On an esterase family protein from Tetragenococcus halophilus, a patch of helices and adjoining loops offers a mixed surface. The helices contribute mostly aromatic and aliphatic side chains, and the loops mostly polar and charged ones. The binder that covers this patch is a nanobody of 115 residues.

Target sequence: MHFEQRSFYSNQLEKEMPFNVYGHAGKAVLVFPSSGGSQNEYADFGMIASCSSFIEKGLLRFYTAASYDNESWLANNKSPHEMAEAHRCYENYIIQELIPLITYETNSPQVIATGCSMGGFHTLNFALKHPDIFTTAIALSGVYDIRFFTGDYYNDLAVYFNSPIDYLPSLKDPWFIDHYRQNTYITCVGQGDWELPHLLQTKNLQKILKLETYFSIRIPWYTKHLMHKINFNLLA

Starting binder: EVQLVESGGGLVQTGDSLRLSCAASGSTENIQIMAWFRQAPGKQRELVARVESDGGTYYADFAKVRFTISRDTAKQTVYLQMSSLRPEDTAVYYCAVAKGFALYWGQGTQVTVSS

Structure prediction before any mutation:
Amino acid sequence: MHFEQRSFYSNQLEKEMPFNVYGHAGKAVLVFPSSGGSQNEYADFGMIASCSSFIEKGLLRFYTAASYDNESWLANNKSPHEMAEAHRCYENYIIQELIPLITYETNSPQVIATGCSMGGFHTLNFALKHPDIFTTAIALSGVYDIRFFTGDYYNDLAVYFNSPIDYLPSLKDPWFIDHYRQNTYITCVGQGDWELPHLLQTKNLQKILKLETYFSIRIPWYTKHLMHKINFNLLA
Amino acid sequence: EVQLVESGGGLVQTGDSLRLSCAASGSTENIQIMAWFRQAPGKQRELVARVESDGGTYYADFAKVRFTISRDTAKQTVYLQMSSLRPEDTAVYYCAVAKGFALYWGQGTQVTVSS
């Protein structure tokens, strides 16, 4: 399998940001790691191996990002507003620096987003805020209410606009709504008691988006077979 | 590309009422949220109230009883009716609007409530 460990200096984050590349051709997949995870996490949990047939055939090329969560949504020393402003720097890094590199290298203006848990949050939040870039999103056991990370944020607007469960009901801009109707959003969540809040949040999004939801008893931990069970024919 | 003009601030007495106005101009189609924030000296900026495109309203706890937010969609103007004003309401009041995921802020209007 073609594999590269890469990095470049991010002007938006003012630091060197690593990422890994798996594969040589096909649709670009940007992977967001779980809570504070590294660019190695997706492979370490066996997800790259589970997708190996698609990667070797040149159908998919994976770009696995590093997180910034410890400086943003997981920063215990920051107010919710400060967390949101730190996240905005990460969003600018992804959208203005990493995505252009990916779309240039793959000769495609559009990218599949995916991730689990915290990565599931980033997957859906980025895809909803940038629906012209992320036309397919596969969120695994995600959270979609930012209060999971911040607690009460007292309706701070910067935080509000990173909470899909809060911003989607009032979003009426036809540019966004028309993209959402054309795009593909797939969510996966377990059916155990532990995951009931995630299941309820996923069901609440259903009326706004055409969601395909896959259930597994073993979510939120990466199951080696979950990506294999997501038929990429549904993504076309 | 959205410009905000606040008006209605000033000096008032404890117990008085005051109505703030904020008119949005420029690219005002599909504004998602119109809101009022305030910032007292040495304190963080805090939400007072917001109104969403579907007419839903949300208030901070201190504002729930004494303040009313309203919106004139035809004029793209948001109002904050403040009653029973107290010295602790003294702050710069900022208008904010959201269009898509972009936030626009006004310059602020001073409200001073004397005892």

All structures here are computational predictions, and all outcomes come from evaluating their interfaces, with nothing measured. Residues are numbered sequentially along each chain, without an antibody numbering scheme.

At the start, the binder's CDR1 lies across the target from Tyr160 to Pro174, with its Gln32 hydrogen bonded to target Ser170 and the backbone of Tyr167. CDR2 forms hydrogen bonds to target Asn155, Tyr160 and Ser170, while CDR3 meets a largely hydrophobic area around target Phe161. Two framework residues, Phe37 and Leu47, touch target Leu157 and Asn155, respectively. Each variant is made from the best design so far, the incumbent, and compared with it.

S53D, in CDR2, underperforms the starting design in silico. The binder's Ser53 forms a hydrogen bond to the backbone of target Ser170, and with aspartate there the complex cannot be modelled reliably. A serine hydroxyl can donate a hydrogen bond and a carboxylate cannot, which may account for the loss. Serine stays.

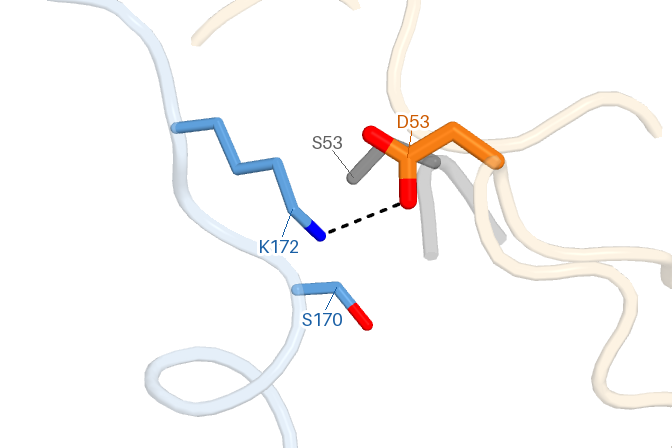
S53D beside target Ser170 and Lys172, with the old side chain in gray, the new one in orange and target residues in blue. Throughout, dashed lines are the polar contacts of just the one model drawn; the text counts only contacts that most of the models share.

With R50S, also in CDR2, the variant is expected to be a weaker binder. Arg50 hydrogen bonds to target Asn155 and rests against both Asn155 and Tyr160. Serine keeps a hydrogen bond but gives up the packing. Elsewhere, binder Tyr58 gains contact with target Tyr154, and binder Asn30 leaves target Pro174. The length of arginine seems to matter, and the edit is dropped.

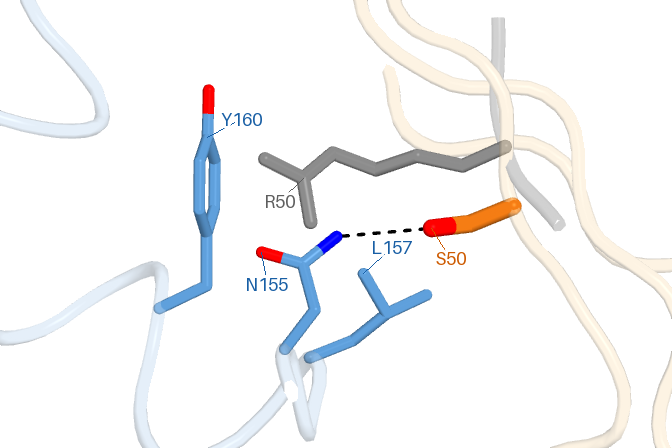
R50S with target Asn155, Leu157 and Tyr160.

The CDR1 edit N30Y outperforms the incumbent in silico. Asn30 touches target Asp173 and Pro174; tyrosine keeps both and reaches Lys172 as well, while binder Ile33 picks up target Phe161. A broad ring plausibly covers this junction of loop and helix better than a small amide, since proline and the carbon chain of lysine are good partners for an aromatic face. This variant becomes the incumbent.

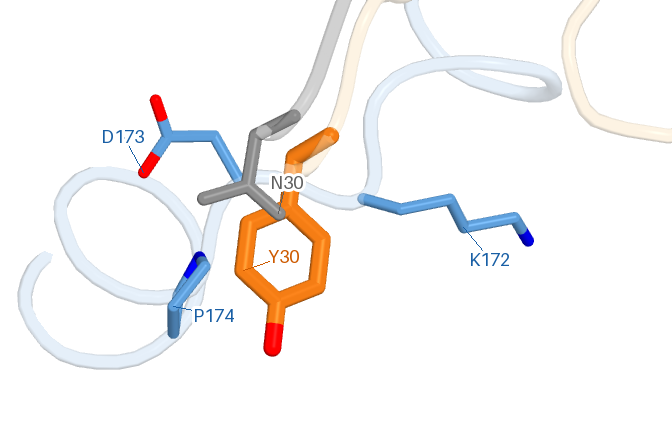
N30Y with target Lys172, Asp173 and Pro174.

A98I, in CDR3, is expected to give a much weaker binder. Ala98 touches only target Phe161, whereas isoleucine also meets Leu157 and Tyr160, and binder Phe101 gains target Leu128. However, binder Gln32 loses its contact with Phe161 and its hydrogen bonds to target Tyr167 and Ser170. The branched side chain may crowd its neighbours out of position, so that added contact makes a poorer fit. Alanine is retained.

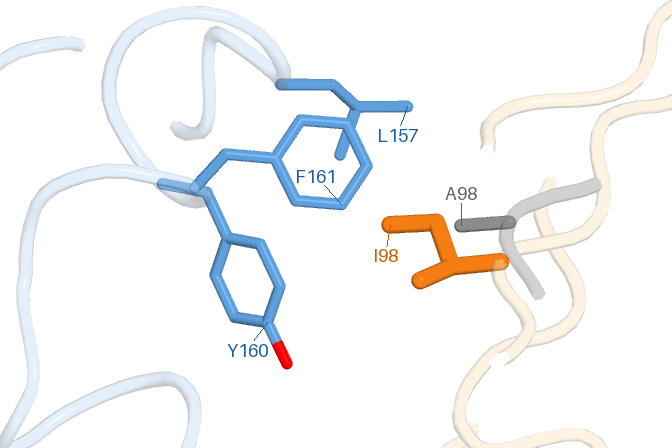
A98I with target Leu157, Tyr160 and Phe161.

Back in CDR2, R50N underperforms in silico. Like serine, asparagine preserves a hydrogen bond to target Asn155 without arginine's packing against Asn155 and Tyr160. Binder Tyr58 again gains target Tyr154, but Ile33 loses target Phe161 and Ser53 loses its bond to the target backbone. Both short replacements suggest that the hydrogen bond alone is not enough, and Arg50 remains.

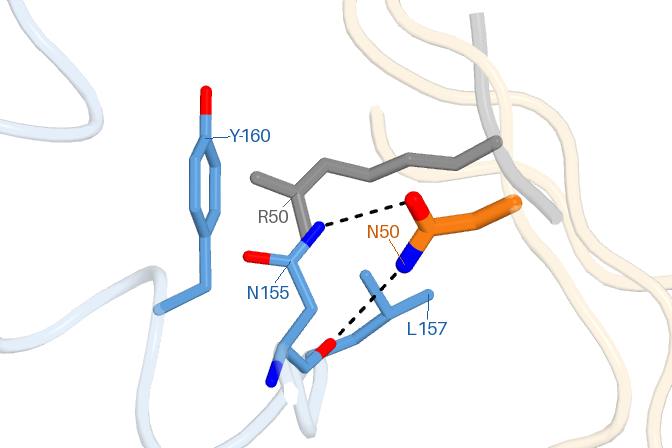
R50N with target Asn155, Leu157 and Tyr160.

A stronger binder is expected from E52L, in the same loop. In the incumbent, Glu52 lies against target Tyr160 and Ser170. Leucine only grazes Tyr160, while binder Tyr58 gains target Tyr154. These contacts do not readily explain the improvement; one possibility is that it spares the cost of stripping water from a carboxylate at the interface. E52L is carried forward with N30Y.

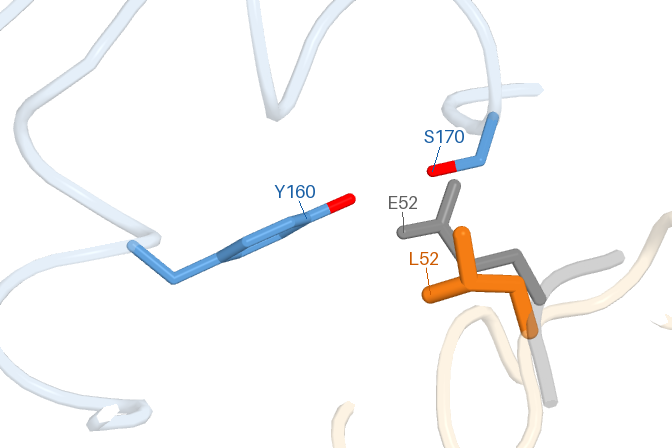
E52L with target Tyr160 and Ser170.

L103D, in CDR3, outperforms this new incumbent in silico. Leu103 touches target Leu157, and aspartate touches both Leu157 and Phe161. Binder Gln32 trades its hydrogen bonds to target Tyr167 and Ser170 for one to Tyr160 and leaves Phe161, while binder Arg50 packs against target Asn155 again. A charged group is an unusual partner for hydrophobic residues, so the benefit may lie in this wider resettling. The incumbent is now N30Y/E52L/L103D.

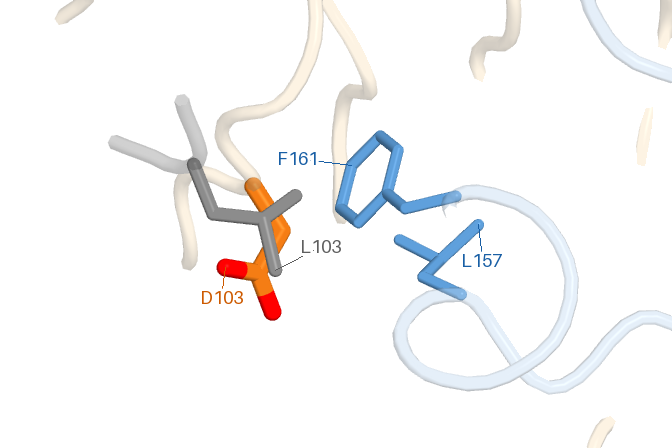
L103D with target Leu157 and Phe161.

The CDR3 edit F101P underperforms by a wide margin in silico. Phe101 nestles among target Lys129, Phe161, Tyr167, Leu171 and Phe176, and the proline variant has no dependable placement on the target. Proline lacks the reach of a phenyl ring and constrains the backbone, either of which could be responsible. The edit is discarded.

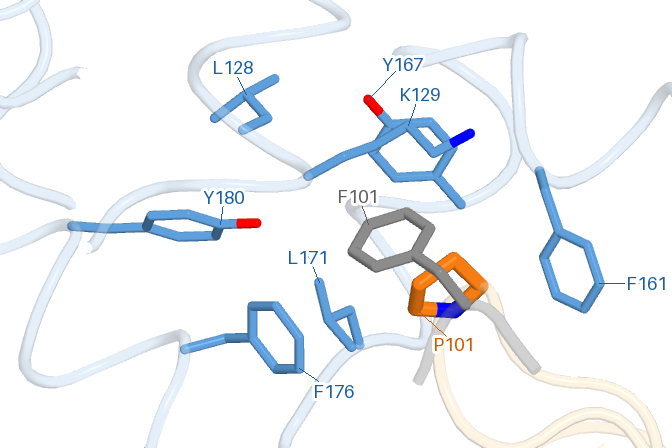
F101P, with the variant laid onto the earlier design's pose, among target residues including Lys129, Phe161, Tyr167, Leu171 and Phe176.

With F101N, the variant is expected to be a far weaker binder. The ring's contacts with the same hydrophobic cluster give way to an uncertain model, from which no new contacts can be read. A small polar amide probably neither fills the space nor suits its aromatic lining, and the incumbent stands.

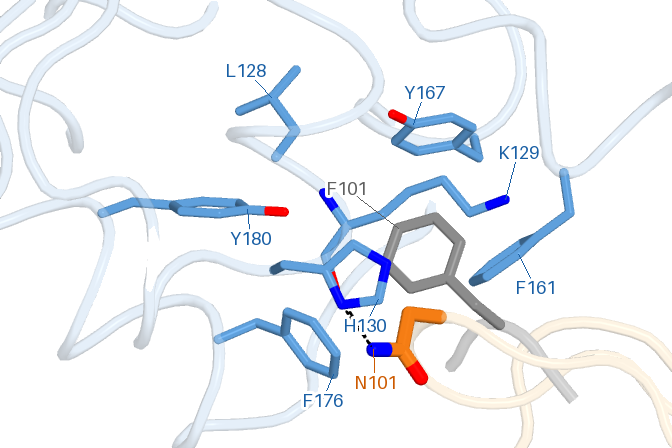
F101N among target residues including Lys129, Phe161, Tyr167 and Phe176.

D103N, in CDR3, sharply underperforms the incumbent in silico. Asparagine keeps the contact with target Leu157 and adds a hydrogen bond to its backbone, but loses Phe161. Binder Gln32 regains its earlier contacts with target Phe161, Tyr167 and Ser170. Because aspartate and asparagine are close in size, the difference probably lies in charge or hydrogen bonding pattern, although no salt bridge is seen. Asp103 is kept.

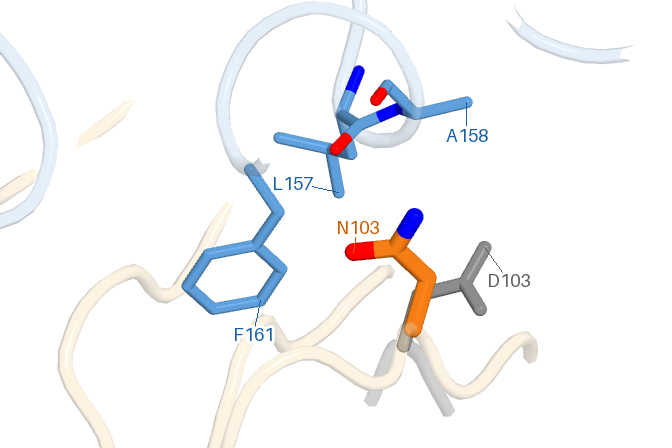
D103N with target Leu157, Ala158 and Phe161.

F101I is expected to yield a much weaker binder. Where phenylalanine spans the cluster from target Lys129 to Phe176, isoleucine leaves the binding arrangement unresolved. Together with proline and asparagine, this suggests that hydrophobicity alone is insufficient and that the site favors a large, flat ring. Phe101 stays.

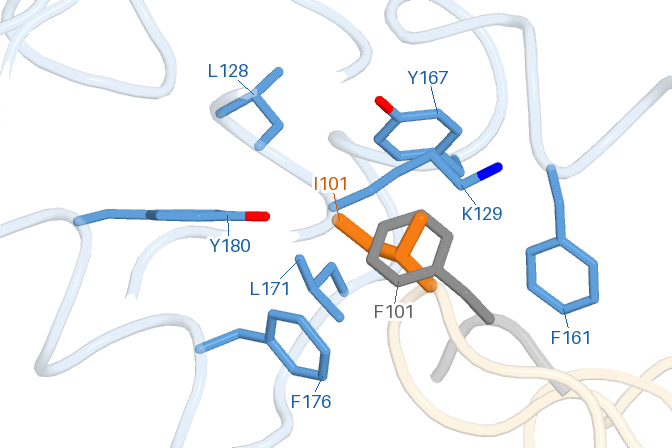
F101I among target residues including Lys129, Phe161, Tyr167, Leu171 and Phe176.

In CDR1, Y30M underperforms heavily in silico. Tyr30 lies along target Lys172, Asp173 and Pro174, but no trustworthy complex emerges with methionine. A flexible chain may be a poor substitute for a rigid aromatic face, although the starting design tolerates asparagine here, so the size of the loss is not fully explained. The edit is not adopted.

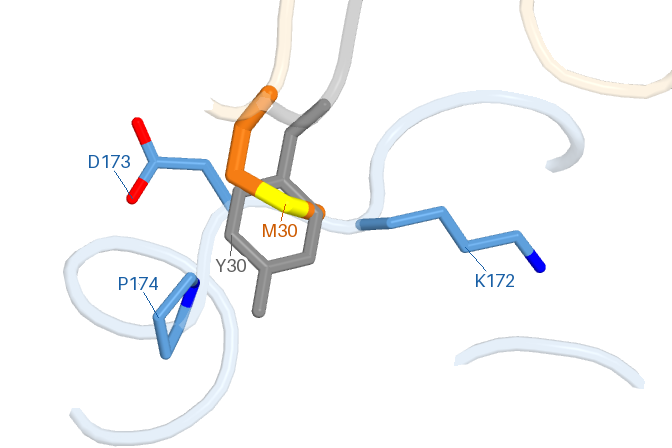
Y30M with target Lys172, Asp173 and Pro174.

Y30F performs about as well as the incumbent in silico. Phenylalanine covers target Lys172, Asp173 and Pro174 just as tyrosine does, which implies that the ring does the work and the hydroxyl adds little. With no clear gain, tyrosine remains.

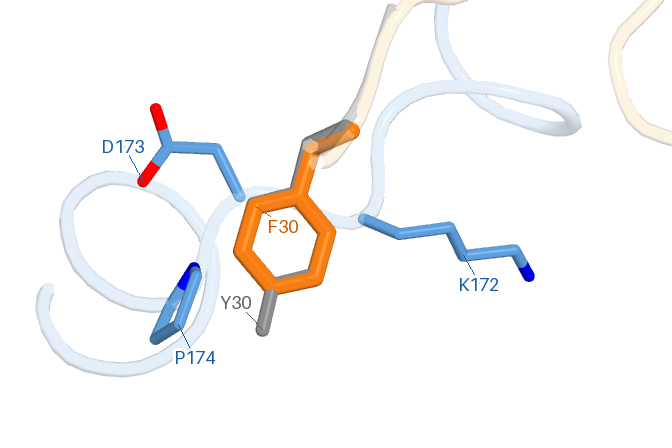
Y30F with target Lys172, Asp173 and Pro174.

The CDR2 edit Y58H leaves predicted binding essentially unchanged. In the incumbent, Tyr58 merely brushes target Asp152, Tyr154 and Asn155, and histidine keeps only a glancing contact with Asn155. This position appears too peripheral for the exchange to matter, and it is not carried forward.

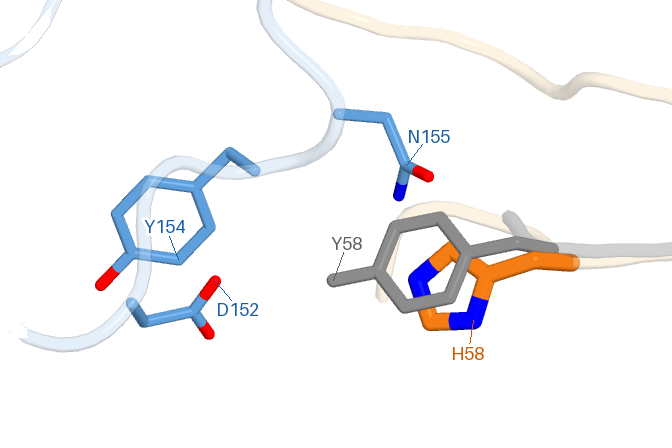
Y58H with target Asp152, Tyr154 and Asn155.

A far weaker binder is expected from A96I, at the base of CDR3. Ala96 scarcely reaches target Leu157. Isoleucine packs against it, but binder Asp103 loses both Leu157 and Phe161. Binder Gln32 also gives up its hydrogen bond to target Tyr160 and returns to Phe161 and Ser170. The added bulk seems to undo much of the arrangement that came with L103D, and alanine is kept.

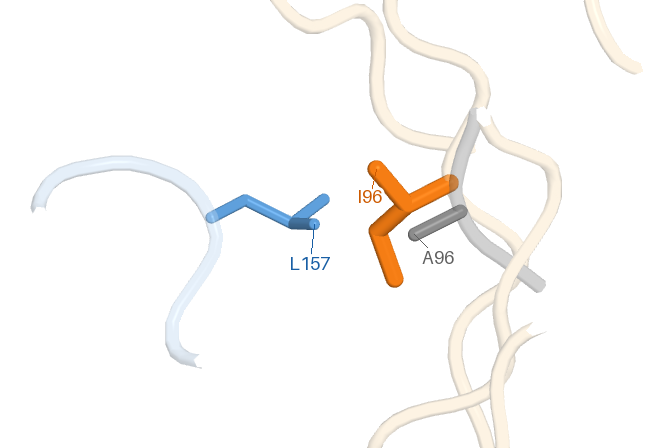
A96I with target Leu157.

The best design overall is N30Y/E52L/L103D. It far outperforms the starting nanobody in silico, and its interface is predicted with confidence.

Final binder: EVQLVESGGGLVQTGDSLRLSCAASGSTEYIQIMAWFRQAPGKQRELVARVLSDGGTYYADFAKVRFTISRDTAKQTVYLQMSSLRPEDTAVYYCAVAKGFADYWGQGTQVTVSS

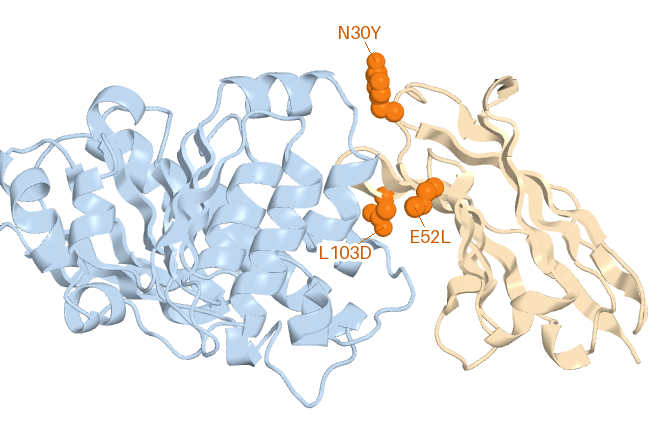
The final complex, with the target in pale blue, the binder in pale orange and the side chains of N30Y/E52L/L103D as orange spheres.

The predictions favor a binder that brings two aromatic rings to this target. One is Phe101, set among target Lys129, Phe161, Tyr167, Leu171 and Phe176, where proline, asparagine and isoleucine all fare badly. The other is tyrosine or phenylalanine at binder position 30, laid along target Lys172 to Pro174.

Around these rings, the favored binder has a long arginine at position 50 to pack against and hydrogen bond to target Asn155. It has leucine in preference to glutamate at 52, and aspartate at 103 beside target Leu157 and Phe161, accompanied by a hydrogen bond from its Gln32 to target Tyr160. Binder position 58 accepts either tyrosine or histidine.

The predictions disfavor aspartate in place of the binder's Ser53, short polar residues at 50, methionine at 30 and asparagine at 103. They also favor keeping Ala96 and Ala98 small, since isoleucine at either position gains contacts of its own while other binder residues lose theirs.